The target is a DUF995 domain-containing protein from Rhodocyclales.

Target sequence: MRKIIWLLLPAVASFAAVADEAGTRLSGEELKALVTGATVTHVSRSSGSLRRWKNEPDGNFMATSDNKKFGSAMGTQSGTSPGTWSISDEGKFCVRIDWKRVEEKWCAYIVRAADGGYYLNSVEPGREIEFSK

Starting nanobody, numbered sequentially along the chain: EVQLQASGGGFVQPGGSLRLSCAASGSTISNYNVGWFRQAPGKEREFVSAISSDDGGTSYYADSVKGRFTISRDNSKNTVYLQMNSLRAEDTATYYCAPVLIYGNTFIPLYWGQGTQVTVSS

Folding the sequences together gives this model.
Amino acid sequence: MRKIIWLLLPAVASFAAVADEAGTRLSGEELKALVTGATVTHVSRSSGSLRRWKNEPDGNFMATSDNKKFGSAMGTQSGTSPGTWSISDEGKFCVRIDWKRVEEKWCAYIVRAADGGYYLNSVEPGREIEFSK
Amino acid sequence: EVQLQASGGGFVQPGGSLRLSCAASGSTISNYNVGWFRQAPGKEREFVSAISSDDGGTSYYADSVKGRFTISRDNSKNTVYLQMNSLRAEDTATYYCAPVLIYGNTFIPLYWGQGTQVTVSS
Repeated sequence: MRKIIWLLLPAVASFAAVADEAGTRLSGEELKALVTGATVTHVSRSSGSLRRWKNEPDGNFMATSDNKKFGSAMGTQSGTSPGTWSISDEGKFCVRIDWKRVEEKWCAYIVRAADGGYYLNSVEPGREIEFSK
Repeated sequence: EVQLQASGGGFVQPGGSLRLSCAASGSTISNYNVGWFRQAPGKEREFVSAISSDDGGTSYYADSVKGRFTISRDNSKNTVYLQMNSLRAEDTATYYCAPVLIYGNTFIPLYWGQGTQVTVSS
């Protein structure tokens, strides 16, 4: 009885604890310092498009998009699209982009992984986001 | 395979509001991108709005509805909602929800269920 309980319990608890410490969510203040004036590079997990813009201090930007992930030379790049960024009261990075014929909106926490990379909401493949200055 | 049922349509005057529901069965709604489409008599079915399966959900809006419509997901009710404000006569249509593939700025419905009628008239 004791040996069976020992084998079933410790391994599960240990893995869960390690996963919870994979990254650190930025505070609203840390987030503002990171994203203000930064060039954002992000592959949208939902659409597969590579996006790039610069967060102007007034909360505006102009974004480009292409389908580089799919290898199209036509890229579907048709110039720039206006957008806005903000930091929510909950400390989320929020974005609105006015693409041709469709508006995109999202908010996400920014999580810094142990390797120094940034992720939307949690450290998972496909949630990478880059900030550069 | 998820089964989606649209409901909540009705008659409303211009400037009024309605909330449509897209209830899921057979699977968990949060695993799917869900799109709203509409078809007016004699017209092609057109994209209205979508919400991605990601955590927090990325929302998308056709230009004709942005600023007036809001898409949301309530995982506790296994339902996607479309809040329609400032309704206009041109919003009159049968509204459908569907699971979608999102590719660039294109929303590809996988299959259709029954729609719900929205009529905006004075």

All structures and binding effects described here are computed predictions, and none has been measured.

The first trial is N105L, in the binder's CDR3 loop, where Asn105 rests against the target's Trp99 and Val102. Would it help or hurt the interaction? It is predicted to help. Leu105 touches target Trp99 and Asn67, and binder Asp54 gains a salt bridge to target Arg45. A nonpolar side chain probably suits the tryptophan ring better than an amide does. This variant becomes the working design.

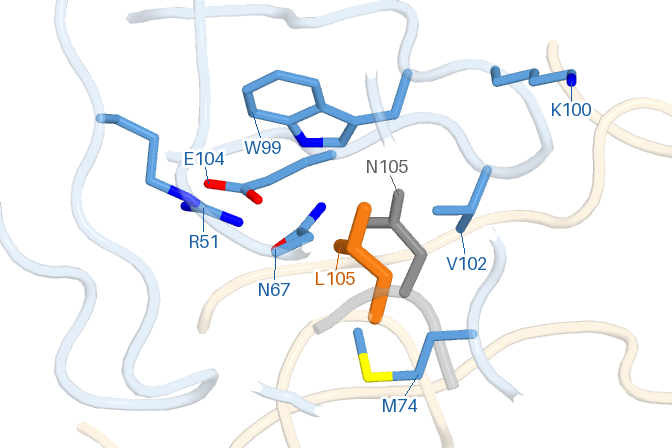
N105L near target Asn67, Trp99 and Val102, with the old side chain gray, the new one orange and target residues blue. The close-ups each come from a single predicted structure, whose polar contacts are dashed; the text follows the consensus of the predictions, so the two can differ.

Nearby in CDR3, Phe107 leans on the target's Val102. Will F107V let the binder engage the target more strongly? No, far less strongly in the prediction, so Phe107 stays. The variant has no reliable modelled placement, perhaps because valine is too short to fill the ring's space or support the loop.

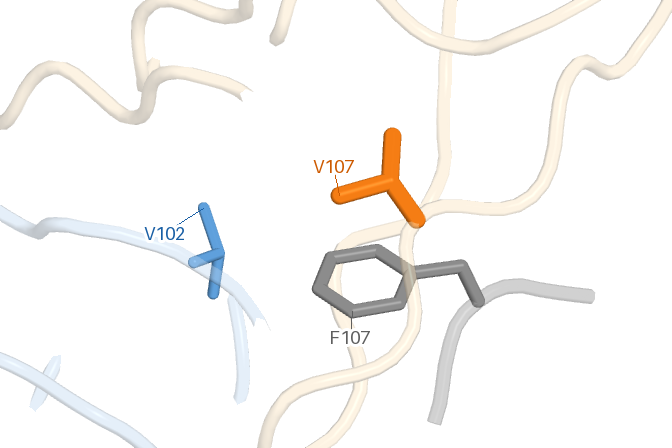
F107V beside target Val102.

Next comes G57K+S59A+L105Y. In CDR2, Gly57 grazes target Lys105 and Ser59 shares a backbone hydrogen bond with it, while binder Leu105 touches target Asn67 and Trp99. Would this variant be a stronger or a weaker candidate? Much weaker, the prediction suggests, and it is dropped. With no trustworthy structure and three simultaneous swaps, the cause stays open.

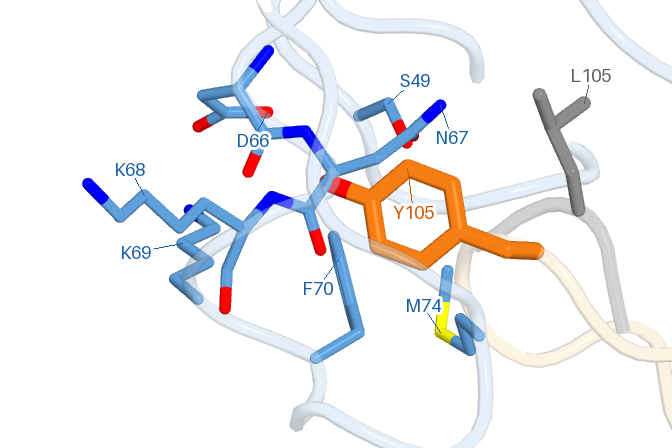
L105Y laid onto the earlier design's pose, near target Asn67, Phe70 and Met74.

Y103S+L105F+F107L changes three CDR3 contacts: Tyr103 with target Phe70, Leu105 with target Asn67 and Trp99, and Phe107 with target Val102. Would it help or hurt? It is predicted to hurt badly and is not kept. The complex becomes too uncertain to read. Moving aromatic bulk around the loop may spoil its fit, but no single swap can be blamed.

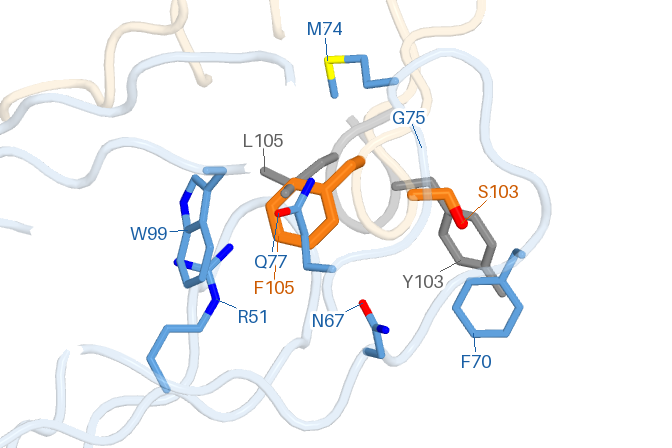
L105F and Y103S near target Asn67, Phe70, Met74 and Trp99.

Back in CDR2, Thr58 lies against the target's Glu104 and Trp106. Will T58Y make the binder engage more strongly? No, predicted binding is about the same, and the working design keeps threonine. Tyr58 retains both contacts, reaches target Ser46 and hydrogen-bonds to target His42. These extra contacts leave the lack of gain unexplained.

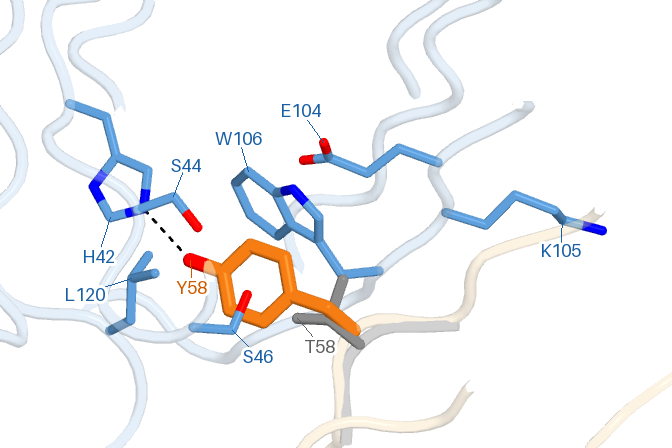
T58Y among target His42, Ser46, Glu104 and Trp106.

D55Q+Y103E+L105Y spans two loops. Binder Asp55, in CDR2, only brushes target Asn121 and Arg127, while in CDR3 Tyr103 meets target Phe70 and Leu105 meets target Asn67 and Trp99. Is this a stronger or a weaker candidate? Far weaker, as modelled, so it is set aside. No dependable binding arrangement emerges. Every variant with an aromatic residue at binder position 105 has fared poorly, which could mean crowding, but each carries other swaps too.

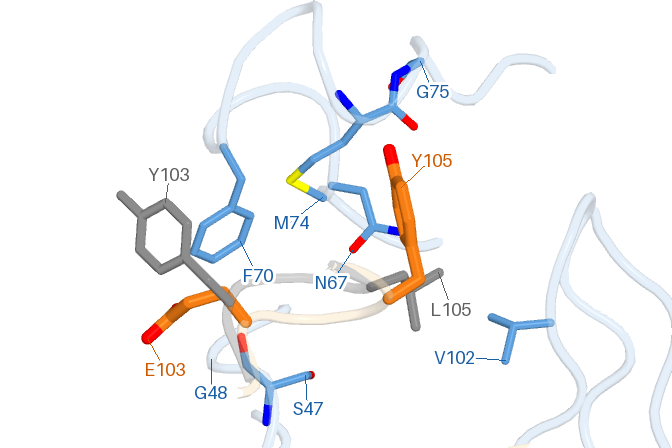
L105Y and Y103E laid onto the earlier design's pose, near target Ser47, Asn67 and Phe70.

Ser52 in CDR2 makes only glancing contact with target Ser46. Would S52A help or hurt? Neither, really, according to the prediction, and serine stays. Ala52 is just as peripheral, so the hydroxyl seems dispensable. Elsewhere, binder Asp54 loses its salt bridge to target Arg45, while binder Ser59 and Tyr61 add contacts with target Lys105 and Glu103, respectively, which may compensate.

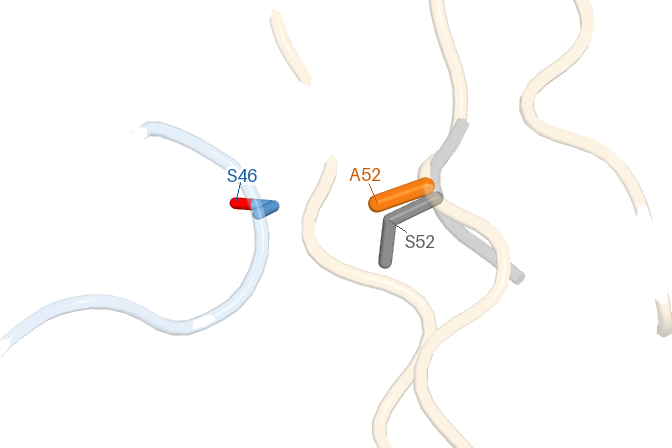
S52A beside target Ser46.

Ile102 in CDR3 sits against the target's Ser46 and Ser47. Will I102W let the binder hold on more strongly? No, predicted binding is far weaker, and the swap is discarded. The binder can no longer be placed with confidence. The large, rigid indole may not fit against this serine loop.

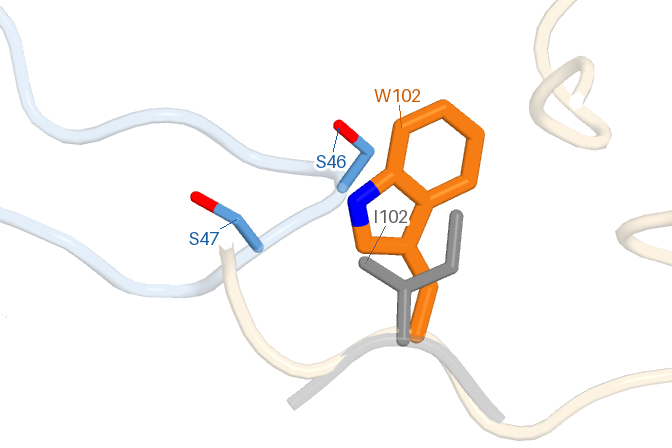
I102W laid onto the earlier design's pose, beside target Ser46 and Ser47.

Y103R replaces the CDR3 tyrosine that touches target Phe70. Would that make a stronger or a weaker candidate? Stronger, the prediction suggests, and Y103R joins N105L in the working design. Arg103 touches the same phenylalanine, so the contacts alone do not explain the gain. One possibility is a cation–π interaction, in which arginine's positive charge is drawn to the face of an aromatic ring.

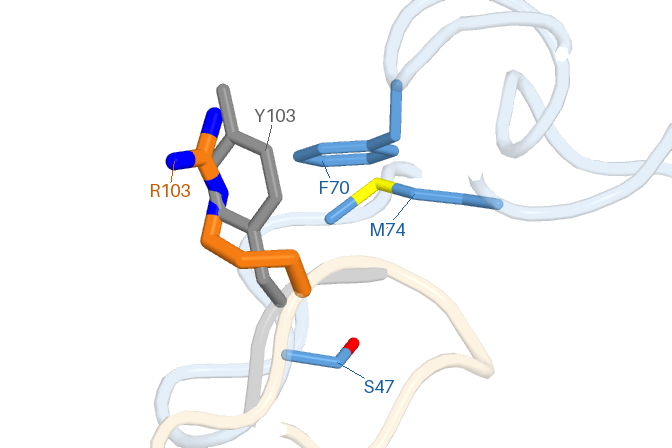
Y103R near target Ser47, Phe70 and Met74.

In the working design, binder Asp55 now forms a salt bridge with target Arg127, while Gly56 in CDR2 and Thr106 in CDR3 have no lasting target contact. Would D55P+G56D+T106S help or hurt? It hurts predicted binding and is not carried forward. Pro55 still touches Arg127 but cannot pair with its charge, and Asp56 skims target Cys107, Ala108, Leu120 and Asn121. Binder Ser106 stays out of contact, and Leu105 trades target Asn67 for Val102. The lost salt bridge and a carboxylate beside a largely nonpolar patch are both plausible costs.

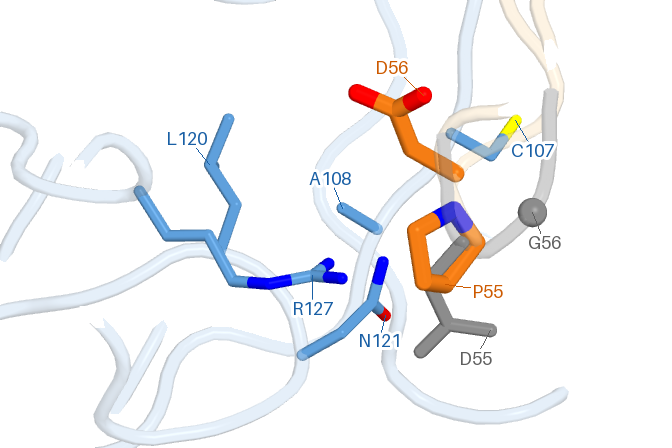
D55P and G56D near target Ala108, Leu120, Asn121 and Arg127.

The next trial is T58A+G104I+I108S. Binder Thr58 touches target Glu104 and Trp106; in CDR3, Gly104 shares a backbone hydrogen bond with target Ser47, and Ile108 has no steady partner on the target. Will the binder engage more strongly? No, far less strongly as computed, so the working design stands. Ala58 keeps only Trp106, Ile104 meets target Asn67 in place of the Ser47 bond, and Ser108 remains unengaged.

Binder Arg103 also leaves target Phe70, Leu105 moves from target Asn67 to Val102, and binder Asp63 loses its backbone bond to target Arg101. Replacing a flexible glycine may have reshaped CDR3, though the other swaps could contribute.

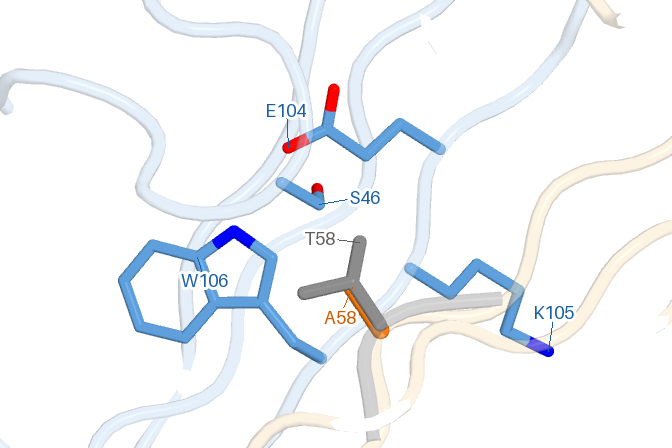
T58A near target Ser46, Glu104 and Trp106.

T58Y returns, now alongside Arg103, again replacing a threonine that touches target Glu104 and Trp106. Is this variant a stronger or a weaker candidate? Weaker, by prediction, and it is not kept. Tyr58 hydrogen-bonds to target His42 and touches target Ser44 and Trp106, but gives up Glu104. The same swap was neutral earlier, so its effect seems to depend on the rest of the binder.

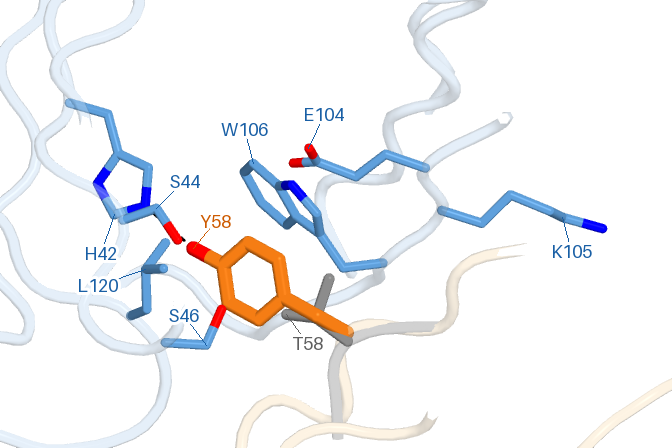
T58Y near target His42, Ser44, Glu104 and Trp106.

G56V+T58Y+I102Q alters binder Gly56, which has no steady contact, Thr58, which meets target Glu104 and Trp106, and Ile102, which meets target Ser46 and Ser47. Would it help or hurt? It is predicted to help, and all three swaps enter the working design. Val56 nestles against target Trp106, Ala108 and Leu120. Tyr58 hydrogen-bonds to target His42 and lies against Ser44, Ser46 and Trp106, while Gln102 hydrogen-bonds to target Ser46.

Binder Ser59 gains a hydrogen bond to the backbone of target Lys105, though the backbone bonds to target Arg101 and Ser47 and the contact with target Asn67 disappear. Covering a nonpolar patch with valine is an appealing explanation, but the credit belongs to the combination.

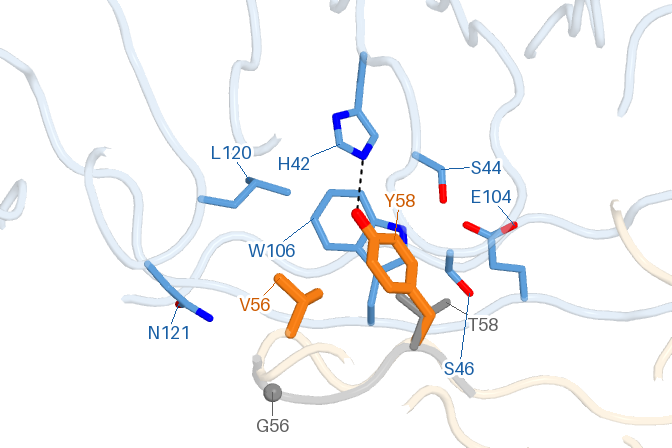
T58Y and G56V among target His42, Ser44, Trp106 and Leu120.

Y58Q replaces the binder tyrosine that now bonds to target His42 and covers Ser44, Ser46 and Trp106. Will the binder engage more strongly? No, less strongly in the model, so tyrosine stays. Gln58 hydrogen-bonds to Ser44 and still touches Ser46 and Trp106, but the His42 bond is gone. Binder Asp54 also loses its salt bridge to target Arg45, and Val56 loses target Ala108. In this setting, the ring's reach and breadth probably help seat CDR2.

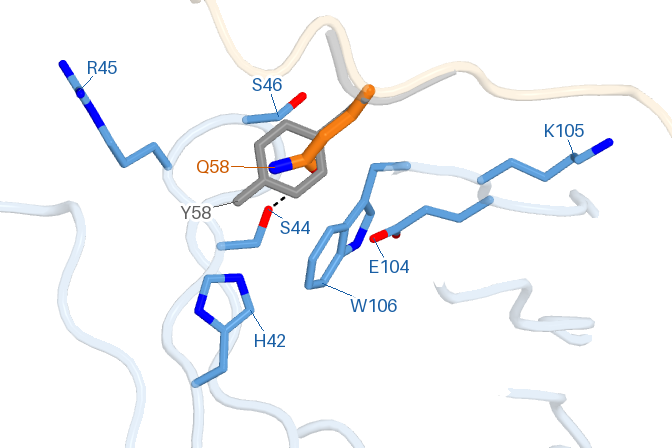
Y58Q near target His42, Ser44, Ser46 and Trp106.

In D55Q+Y58L+G104L, the outgoing Asp55 hydrogen-bonds to target Asn121 and forms a salt bridge with target Arg127. Binder Tyr58 holds its site by target His42 and Trp106, and Gly104 lightly brushes target Ser47, Asn67 and Phe70. Would this be a stronger or a weaker candidate? Much weaker, as predicted, and it is dropped. There is no credible modelled complex to inspect. Lost polar bonds and a crowded CDR3 are both possible causes.

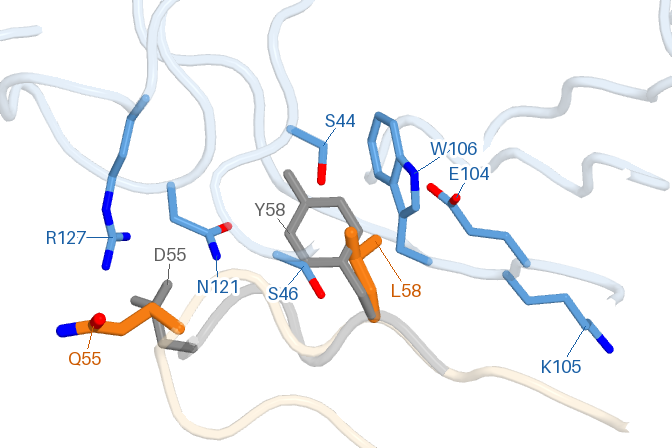
Y58L and D55Q laid onto the earlier design's pose, near target Trp106, Asn121 and Arg127.

Y58R puts a positive charge where the binder's tyrosine meets target His42, Ser44, Ser46 and Trp106. Would it help or hurt? It is predicted to hurt a great deal, so Tyr58 remains. The binder shifts, and Arg58 finds no stable contact. Binder Asp54 loses its salt bridge to target Arg45, and binder Ser59 and Tyr60 lose hydrogen bonds to target Lys105 and Ser46, respectively. The site apparently accommodates a long, charged side chain poorly, even with an aromatic ring nearby.

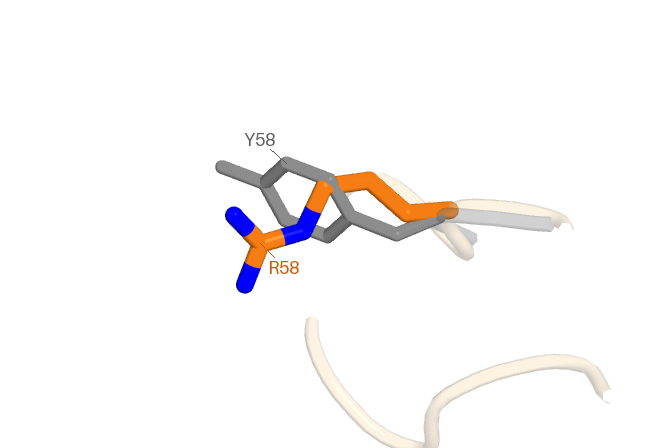
Y58R, with the old binder laid onto the new pose.

The best design overall is G56V+T58Y+I102Q+Y103R+N105L. It is predicted to be a far better binder than the starting nanobody, and its interface is modelled with confidence.

Final sequence: EVQLQASGGGFVQPGGSLRLSCAASGSTISNYNVGWFRQAPGKEREFVSAISSDDVGYSYYADSVKGRFTISRDNSKNTVYLQMNSLRAEDTATYYCAPVLQRGLTFIPLYWGQGTQVTVSS

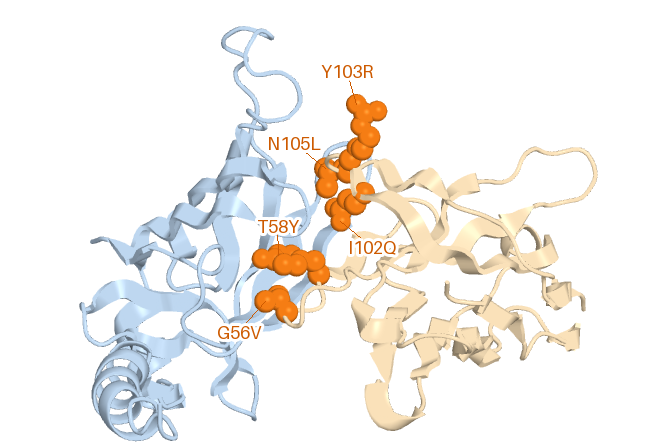
The final complex, with the target pale blue, the binder pale orange and side chains that differ from the start as orange spheres.

So what does this target want? The predictions favor a binder that pairs with the target strand carrying Glu103 and Lys105, here through the backbones of binder Tyr61 and Ser59. The framework adds support, with Tyr60 hydrogen-bonding to target Ser46 and Lys66 pairing with target Asp98, although no trial tests those residues.

In CDR2, the favored design has acidic side chains at 54 and 55, facing target Arg45 and Arg127. It places a compact nonpolar residue at 56 against target Trp106, Ala108 and Leu120, and a tyrosine at 58 that reaches target His42. That tyrosine brings no predicted gain alone, but beats glutamine and arginine once binder Val56 and Gln102 are present. In CDR3, the predictions favor a medium-sized residue such as glutamine at 102 beside target Ser46, arginine at 103 against target Phe70, and leucine at 105 against target Trp99 and Val102, with binder Phe107 retained.

The clearest things to avoid, as predicted from single swaps, are arginine at binder position 58, tryptophan at 102 and valine at 107. Combined swaps also caution, less firmly, against removing the charge at 55, adding one at 56, putting bulk at 104 or placing an aromatic ring at 105.